# Design review: a minibinder for an Enterococcus universal stress protein

Target, universal stress protein from Enterococcus: MKESYEKILVAVDASEQARHAFQEAIRVARRNQAQLYILMVSDTNHLGTEPYAVDHIIKEAHKASSAVVESLEETIPEDISYTTAMEDGNPKATIVTYAEDQGIDLILMGATGTGTFSRLLLGSTTAYVVNNAPCNVMVVR

Starting binder, 74 residues: DPVELQLFPNYLMFDRGGGRSMIMKNADITDEEKQAVRDLLARLPDMSPAERYEALRKLFKKLFGTDDLFDFAQ

A model of the two together, with the target as the first chain:
């Protein structure tokens, strides 16, 4: 049984619930002296346009993602060790695979990206991660 | 402030109230552990508030290895 967390992943986007999860991840990382992993996935699942149009869309998504991550990084206390990754692809699979690859002990994420949250309703990405993650998951709203 | 506990096939939901709630998934939860959750839920109505809090904390620590996250909303 896990006695403490050493590697903590927080999956982020621009939503308020992701920001809440991020602030909680900072608190958990500090208490556990854990490495914080910050992951943002640019969802490219819905791209069906020609290759050059897709490239432009991906570049704009990366710019938006960088801005979100930079804003969050500005709030990180100096005593927190962290690593940031920005990935393209399916958020569901990417979050789970990233957690496996990095040996993550705990995933934190928001209950939904943009929808109304209830105790029993999770966004599709969050529900997938809760059911498929290789480690414990904490969902924050 | 009571902690609400719900069991789903692959995860537990702990709700601390006050806009702070969490869903914890134990990647390695066994059928025996799931039964322990159900047994506790059946006993909770007969417990005092203090007894409920401690029983839920102990179960959380058993399932997740530490109770560090149990109080994050306090």
């Amino acid at each position: 049984m896990k006695e403490s967390y050493e590697k903590i992943l927080v999956a982020v986007d621009a939503s308020e619930q992701a920001r809440h999860a991020f602030q909680e991840a900072i608190r958990v990382a500090r208490r556990n002296q854990a490495q914080l992993y910050i992951l943002m996935v640019s969802d490219t699942n819905h791209l069906g346009t020609e290759p050059y149009a897709v490239d432009h869309i991906i570049k704009e998504a990366h710019k938006a993602s960088s801005a979100v991550v930079e804003s969050l990084e500005e709030t990180i206390p100096e005593d927190i060790s962290y690593t940031t990754a920005m990935e393209d692809g399916n958020p569901k699979a990417t979050i789970v695979t990233y957690a496996e690859d990095q040996g993550i002990d705990l995933i934190l994420m928001g209950a939904t990206g943009t929808g109304t949250f209830s105790r029993l309703l999770l966004g599709s990405t969050t529900a997938y991660v809760v059911n498929n993650a290789p480690c414990n998951v904490m969902v924050v709203r | 402030d009571p902690v609400e506990l719900q069991l789903f096939p692959n995860y537990l939901m702990f709700d601390r109230g006050g806009g702070r709630s969490m869903i914890m998934k134990n990647a390695d939860i066994t059928d025996e552990e799931k039964q322990a959750v159900r047994d506790l839920l059946a006993r909770l109505p007969d417990m005092s508030p203090a007894e409920r809090y401690e029983a839920l904390r102990k179960l959380f620590k058993k399932l997740f290895g530490t109770d560090d996250l149990f109080d994050f909303a306090q």

The site centered on the target's C-terminal strand, V137 to V140, flanked by loop residues such as N136 and R141 and by helices bearing E24, V28, R31 and V130. The binder's third strand, including S21 to I23, lay against this region. Binder Y11 met target V130, while a binder loop carrying D68, L69 and F72 covered target Y5, E24, V28, R31 and M138.

All structures were modeled, so every binding effect is a prediction rather than a measurement.

## 1. D68P

D68P left predicted binding unchanged. The loop aspartate had formed a salt bridge with target R31, whereas proline only grazed target V28. Binder D71 took over the bridge, which may have offset the loss. The starting design remained the baseline.

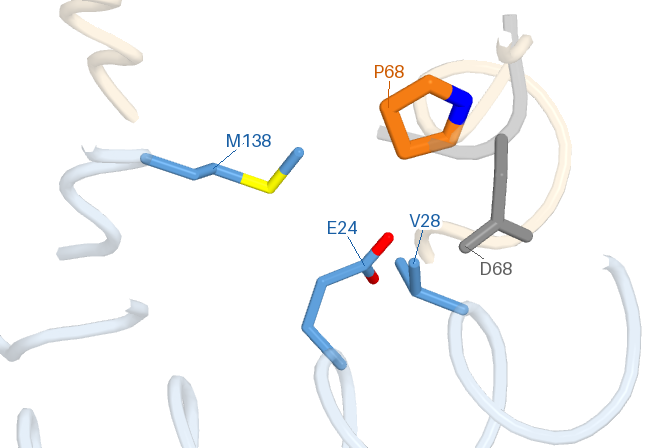
D68P near target E24, V28 and M138, with the old binder laid onto the new pose (old side chain gray, new orange, target residues blue). Each close-up shows one of several predicted models, with close polar atoms joined by dashes; the text follows the consensus of the predictions, so the two can differ.

## 2. A27L

The predicted effect of A27L was neutral, and it was not kept. The loop alanine had touched target C135 and hydrogen-bonded through its backbone to target N136. Leucine rested against target P134 instead, apparently an even trade.

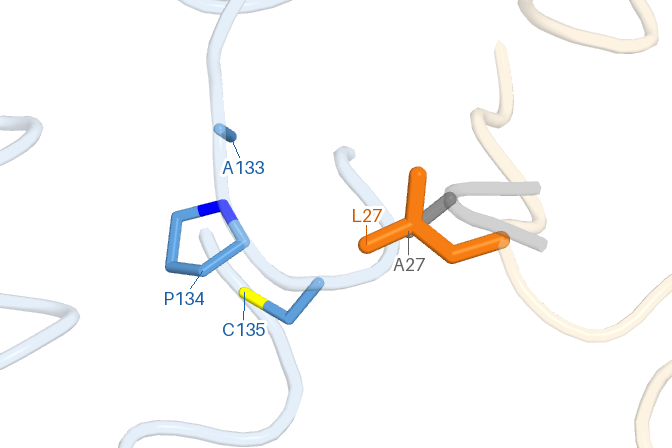
A27L beside target A133, P134 and C135.

## 3. K25M

K25M brought a predicted loss and was dropped. The loop lysine had hydrogen-bonded to the backbone of target A133, and the variant could not be placed reliably. Methionine's side chain cannot donate such a bond, but the cause remained uncertain.

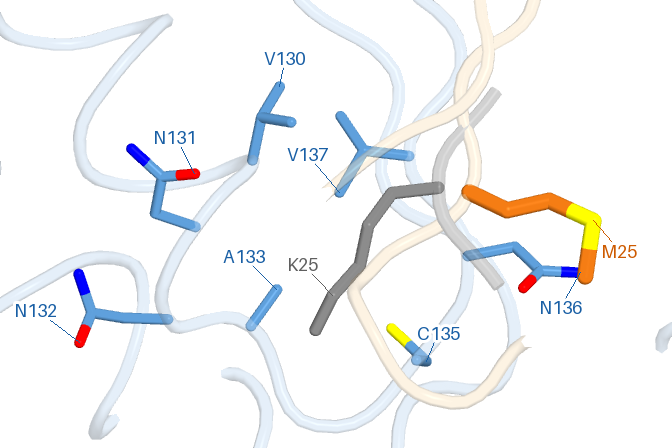
K25M with target residues including A133, C135 and N136.

## 4. K25G+A27L

With K25G+A27L, computed binding stayed about level, and the baseline stood. Glycine only brushed target V130, N136 and V137, and leucine found no lasting partner, so the earlier hydrogen bonds at both positions were gone. Binder Y11 and L69 also lost packing, while the backbone of binder F64 gained a bond to target Y5. Lysine's bond to target A133 was thus dispensable, at least in this combination.

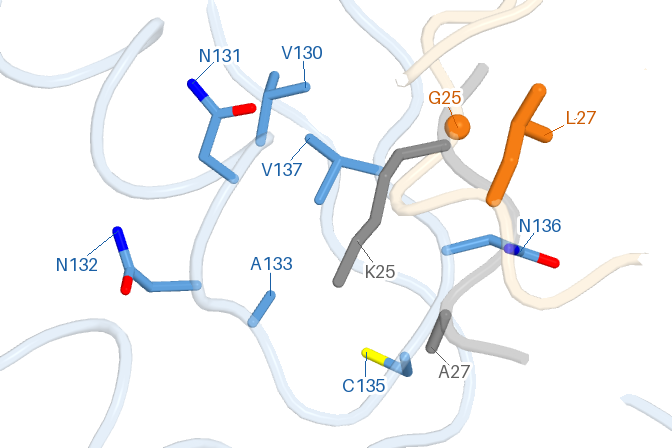
K25G+A27L near target V130, A133, N136 and V137.

## 5. F8I

F8I made no appreciable difference to predicted binding and was left out. Neither side chain at this first-strand position engaged the target steadily. Distant changes may have balanced: binder R16 gained a salt bridge to target E24, while binder D68 lost its bridge to target R31.

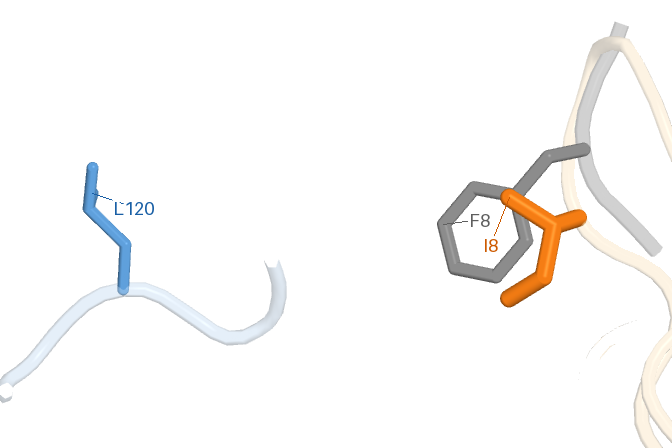
F8I shown with target L120.

## 6. A27G+F64K

Computed binding went down with A27G+F64K, and neither mutation was retained. Binder A27 and F64, the latter in the second helix, had both contacted target N136; the variant had no dependable binding geometry. A more flexible loop or lost aromatic packing could have been responsible, but the two were not separated.

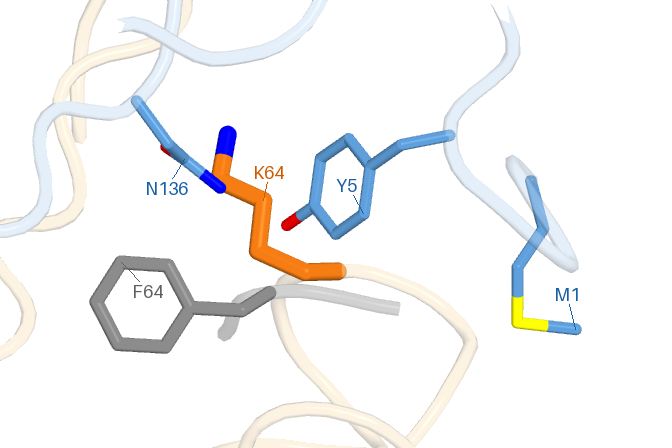
F64K near target M1, Y5 and N136.

## 7. M24T

M24T gave a predicted gain and became the baseline. Methionine, just past the third strand, had leaned on target M138. Threonine instead met target V130 and hydrogen-bonded to the backbone of target V137 through both its own backbone and its hydroxyl. A short polar residue plausibly suited the exposed strand edge.

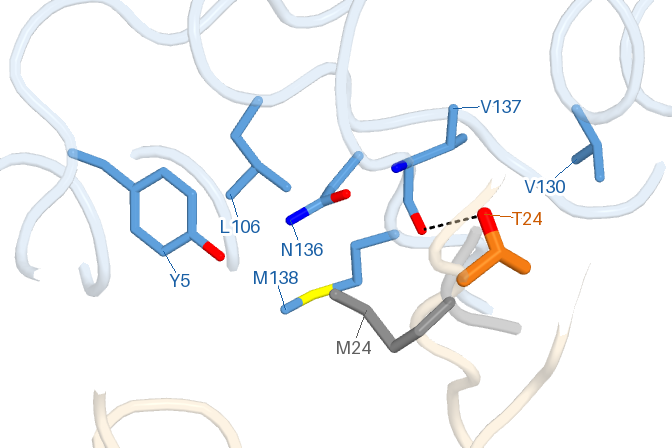
M24T among target residues including V130, V137 and M138.

## 8. I29A

Predicted binding was reduced by I29A, which was discarded. The loop isoleucine had no persistent target contact, yet alanine left the complex poorly defined. Contacts did not explain this; the larger side chain may have supported the binder's own fold.

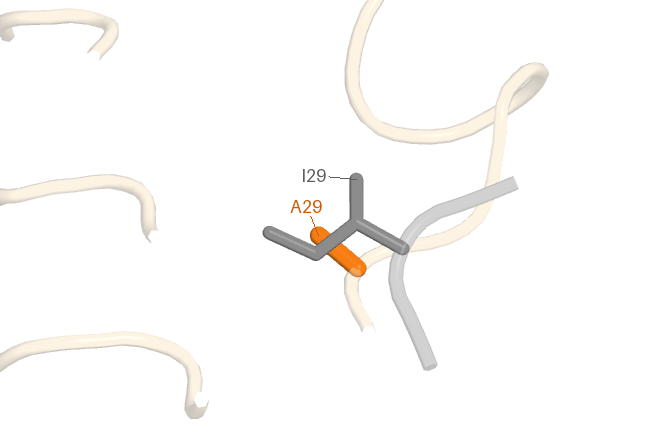
The binder around I29A.

## 9. L12V+K62R

The predicted effect of L12V+K62R was positive, and both mutations joined the baseline. Position 12, in the second strand, had no steady target contact before or after. In the second helix, arginine just reached target M1, where lysine had held no stable contact. So light a touch explained little, and neither mutation could be credited alone.

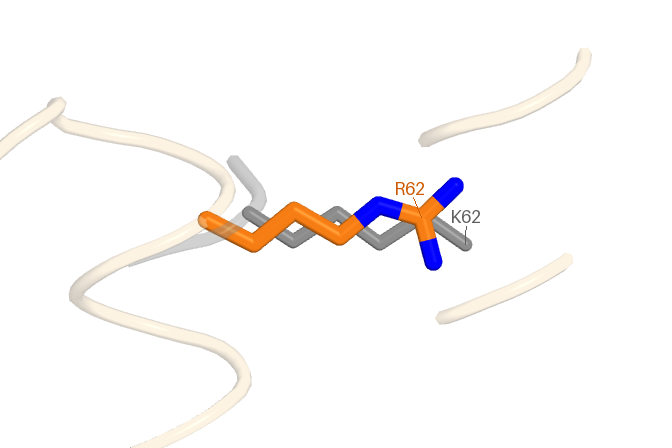
A close view of K62R.

## 10. L63A+F64W

L63A+F64W produced a large predicted loss and was rejected. In the second helix, F64 had rested on target N136, while L63 had no regular target partner. The variant's placement was unreliable. Removing leucine may have loosened internal packing, or tryptophan may have been too bulky.

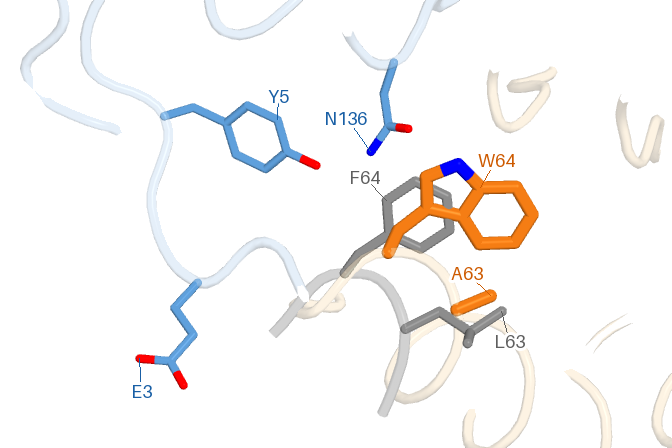
L63A+F64W near target E3, Y5 and N136.

## 11. L63D

L63D sent computed binding sharply down and was not adopted. No trustworthy complex emerged, although leucine had no steady target contact to lose. Both variants that removed L63 fared badly, suggesting that its hydrophobic side chain helped hold the binder together.

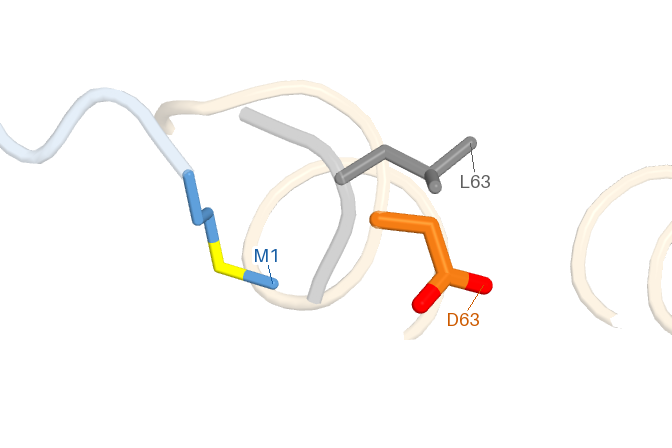
L63D shown with target M1.

## 12. Y11L

Y11L was expected to reduce affinity greatly, so tyrosine stayed. From the second strand, it had lain against target V130 and N131; with leucine, the binder's position became uncertain. Hydrophobicity alone seemed insufficient, pointing to a role for tyrosine's ring, reach or hydroxyl.

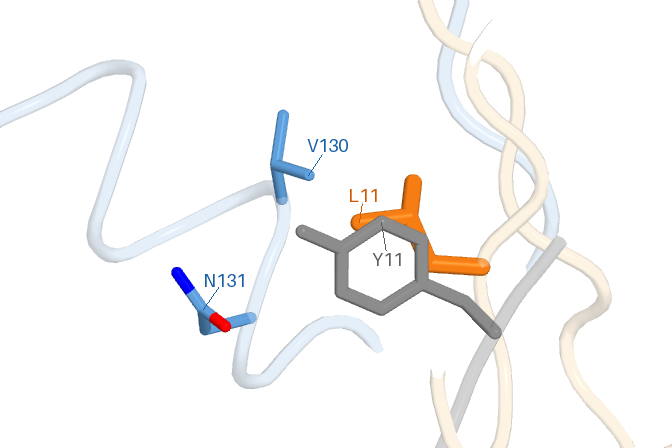
Y11L by target V130 and N131, with the variant laid onto the earlier design's pose.

## 13. I23Y

Predicted binding improved with I23Y, which entered the baseline. By this stage the third-strand isoleucine had been contacting target M138. Tyrosine lay against target V130 and V139 and paired its backbone with that of target V137.

The binder also shifted. Its G19 gained a backbone hydrogen bond with target R141, and its R20 a salt bridge with target E24, while its M22 lost backbone pairing with target V139. The benefit may have come from this new seating as well as from the broader aromatic surface.

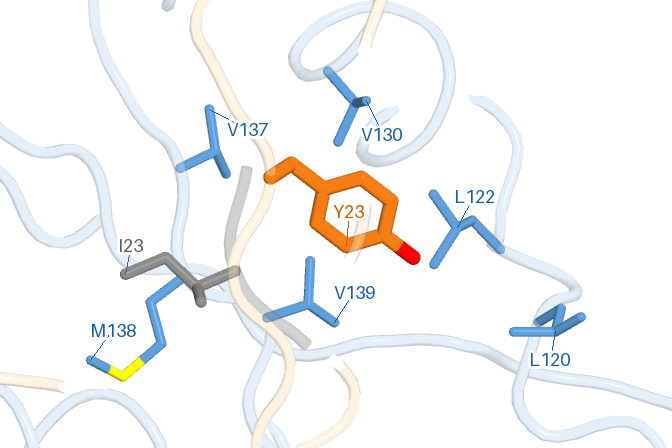
I23Y with target residues including V130, V137, M138 and V139.

## 14. Q6F

Q6F was expected to leave affinity about the same and was not carried forward. Phenylalanine reached target L120 from the first strand, where glutamine had made no sustained contact. This extra hydrophobic contact, away from the center of the site, apparently added little.

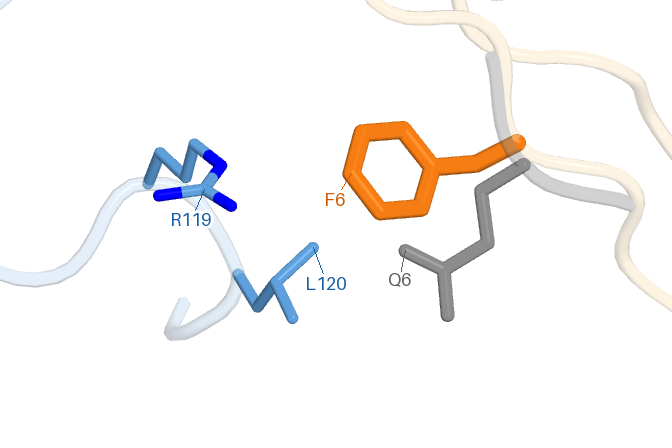
Q6F beside target R119 and L120.

## 15. Y11I

The predicted effect of Y11I was strongly negative, and the baseline held. Tyrosine had still been touching target V130, whereas the isoleucine variant could not be positioned with confidence. Even a strand-favoring aliphatic residue did not replace it, strengthening the inference from Y11L.

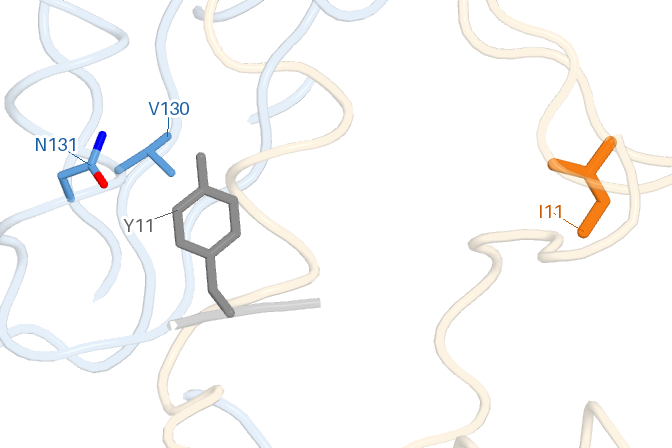
Y11I near target V130 and N131, with the variant superimposed on the earlier design's pose.

## 16. R16L

Computed binding went up with R16L, making it the new baseline. Neither residue at this second-strand position consistently touched the target. Elsewhere, binder M22 gained packing against target L106, and binder D68 against target R31. The effect was probably indirect, perhaps through better packing within the binder.

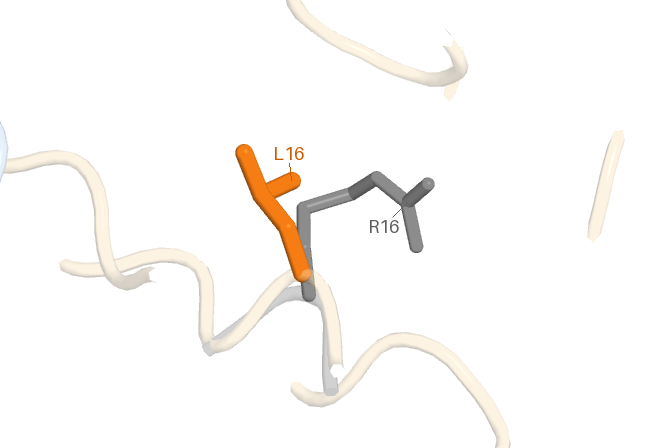
The binder around R16L.

## 17. L69W

L69W yielded neither a predicted gain nor a loss, and leucine was retained. Tryptophan preserved the loop's contacts with target Y5, V28 and M138 and added target L106. However, neighboring binder D68 lost its salt bridge to target R31 and its hydrogen bond to target N32. The larger ring may have bought packing at the expense of polar contacts.

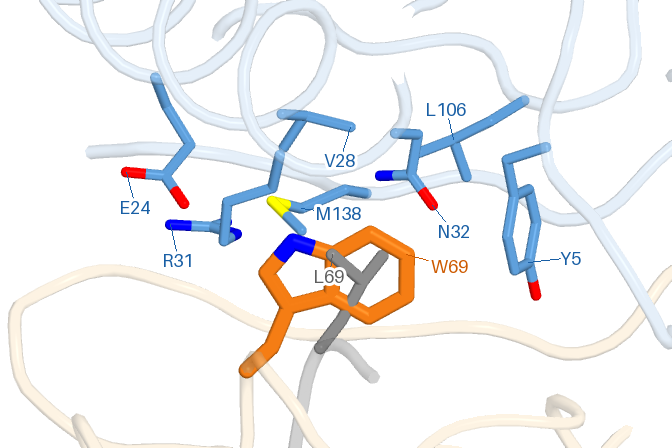
L69W among target residues including Y5, V28, L106 and M138.

## 18. N26Y

N26Y was expected to reduce affinity and was set aside. The loop asparagine had nestled against target N131 and hydrogen-bonded to its backbone, while tyrosine made no stable contact. Adjacent binder K25 also lost its hold on target P134, C135 and N136, though it gained a bond to target A133. A compact polar side chain seemed to fit this loop better.

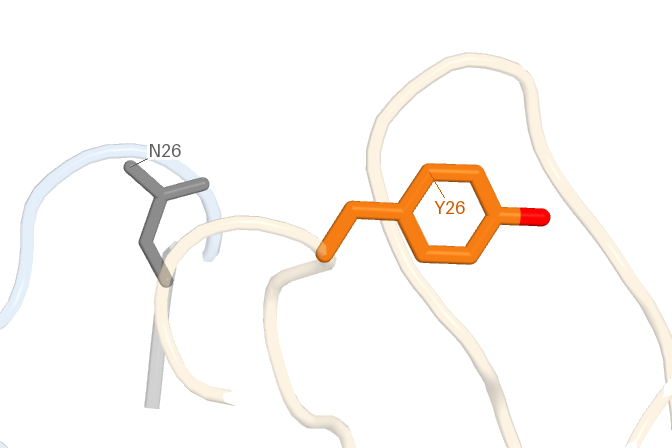
N26Y, with the old binder laid onto the new pose.

## The final design

The best design carried L12V+R16L+I23Y+M24T+K62R. Its predicted binding was far better than that of the start, and its interface was modeled with confidence.

Final sequence: DPVELQLFPNYVMFDLGGGRSMYTKNADITDEEKQAVRDLLARLPDMSPAERYEALRKLFKRLFGTDDLFDFAQ

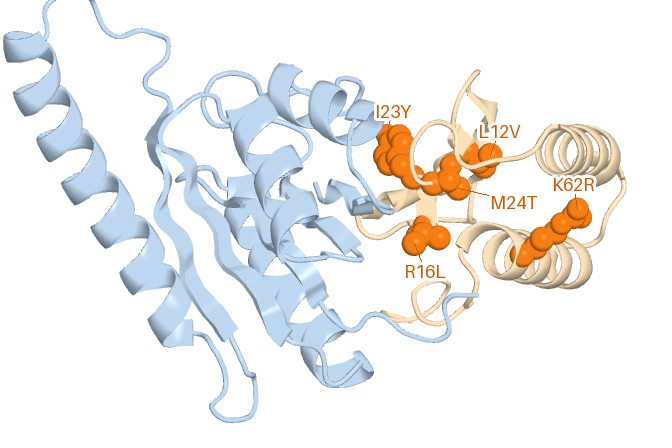
The final complex, with the target pale blue, the binder pale orange and side chains that differ from the start as orange spheres.

## What this target wants from a binder

The predictions favored backbone pairing along the target's C-terminal segment, with binder G19, S21 and Y23 bonded to target R141, V139 and V137, respectively. They preferred tyrosine at binder positions 11 and 23, both against target V130. In the final model, hydrophobic binder M22 covered target L106 and M138, and positively charged binder R20 paired with target E24, although neither position was varied.

In the following loop, the predictions favored small polar residues at binder positions 24 and 26, though T24 was no longer a steady contact in the final model. Across the site, acidic binder D68 met target R31, while hydrophobic binder L69 and F72 covered the patch around target V28. Binder K25 and F64 both engaged target N136.

Extra bulk at binder positions 6, 27 and 69 offered no predicted benefit. Away from the interface, the predictions favored hydrophobic L16, I29 and L63 in the binder. They argued against K25M, N26Y, I29A and the combinations that replaced F64, and most strongly against an aliphatic residue at position 11 or an acidic one at position 63.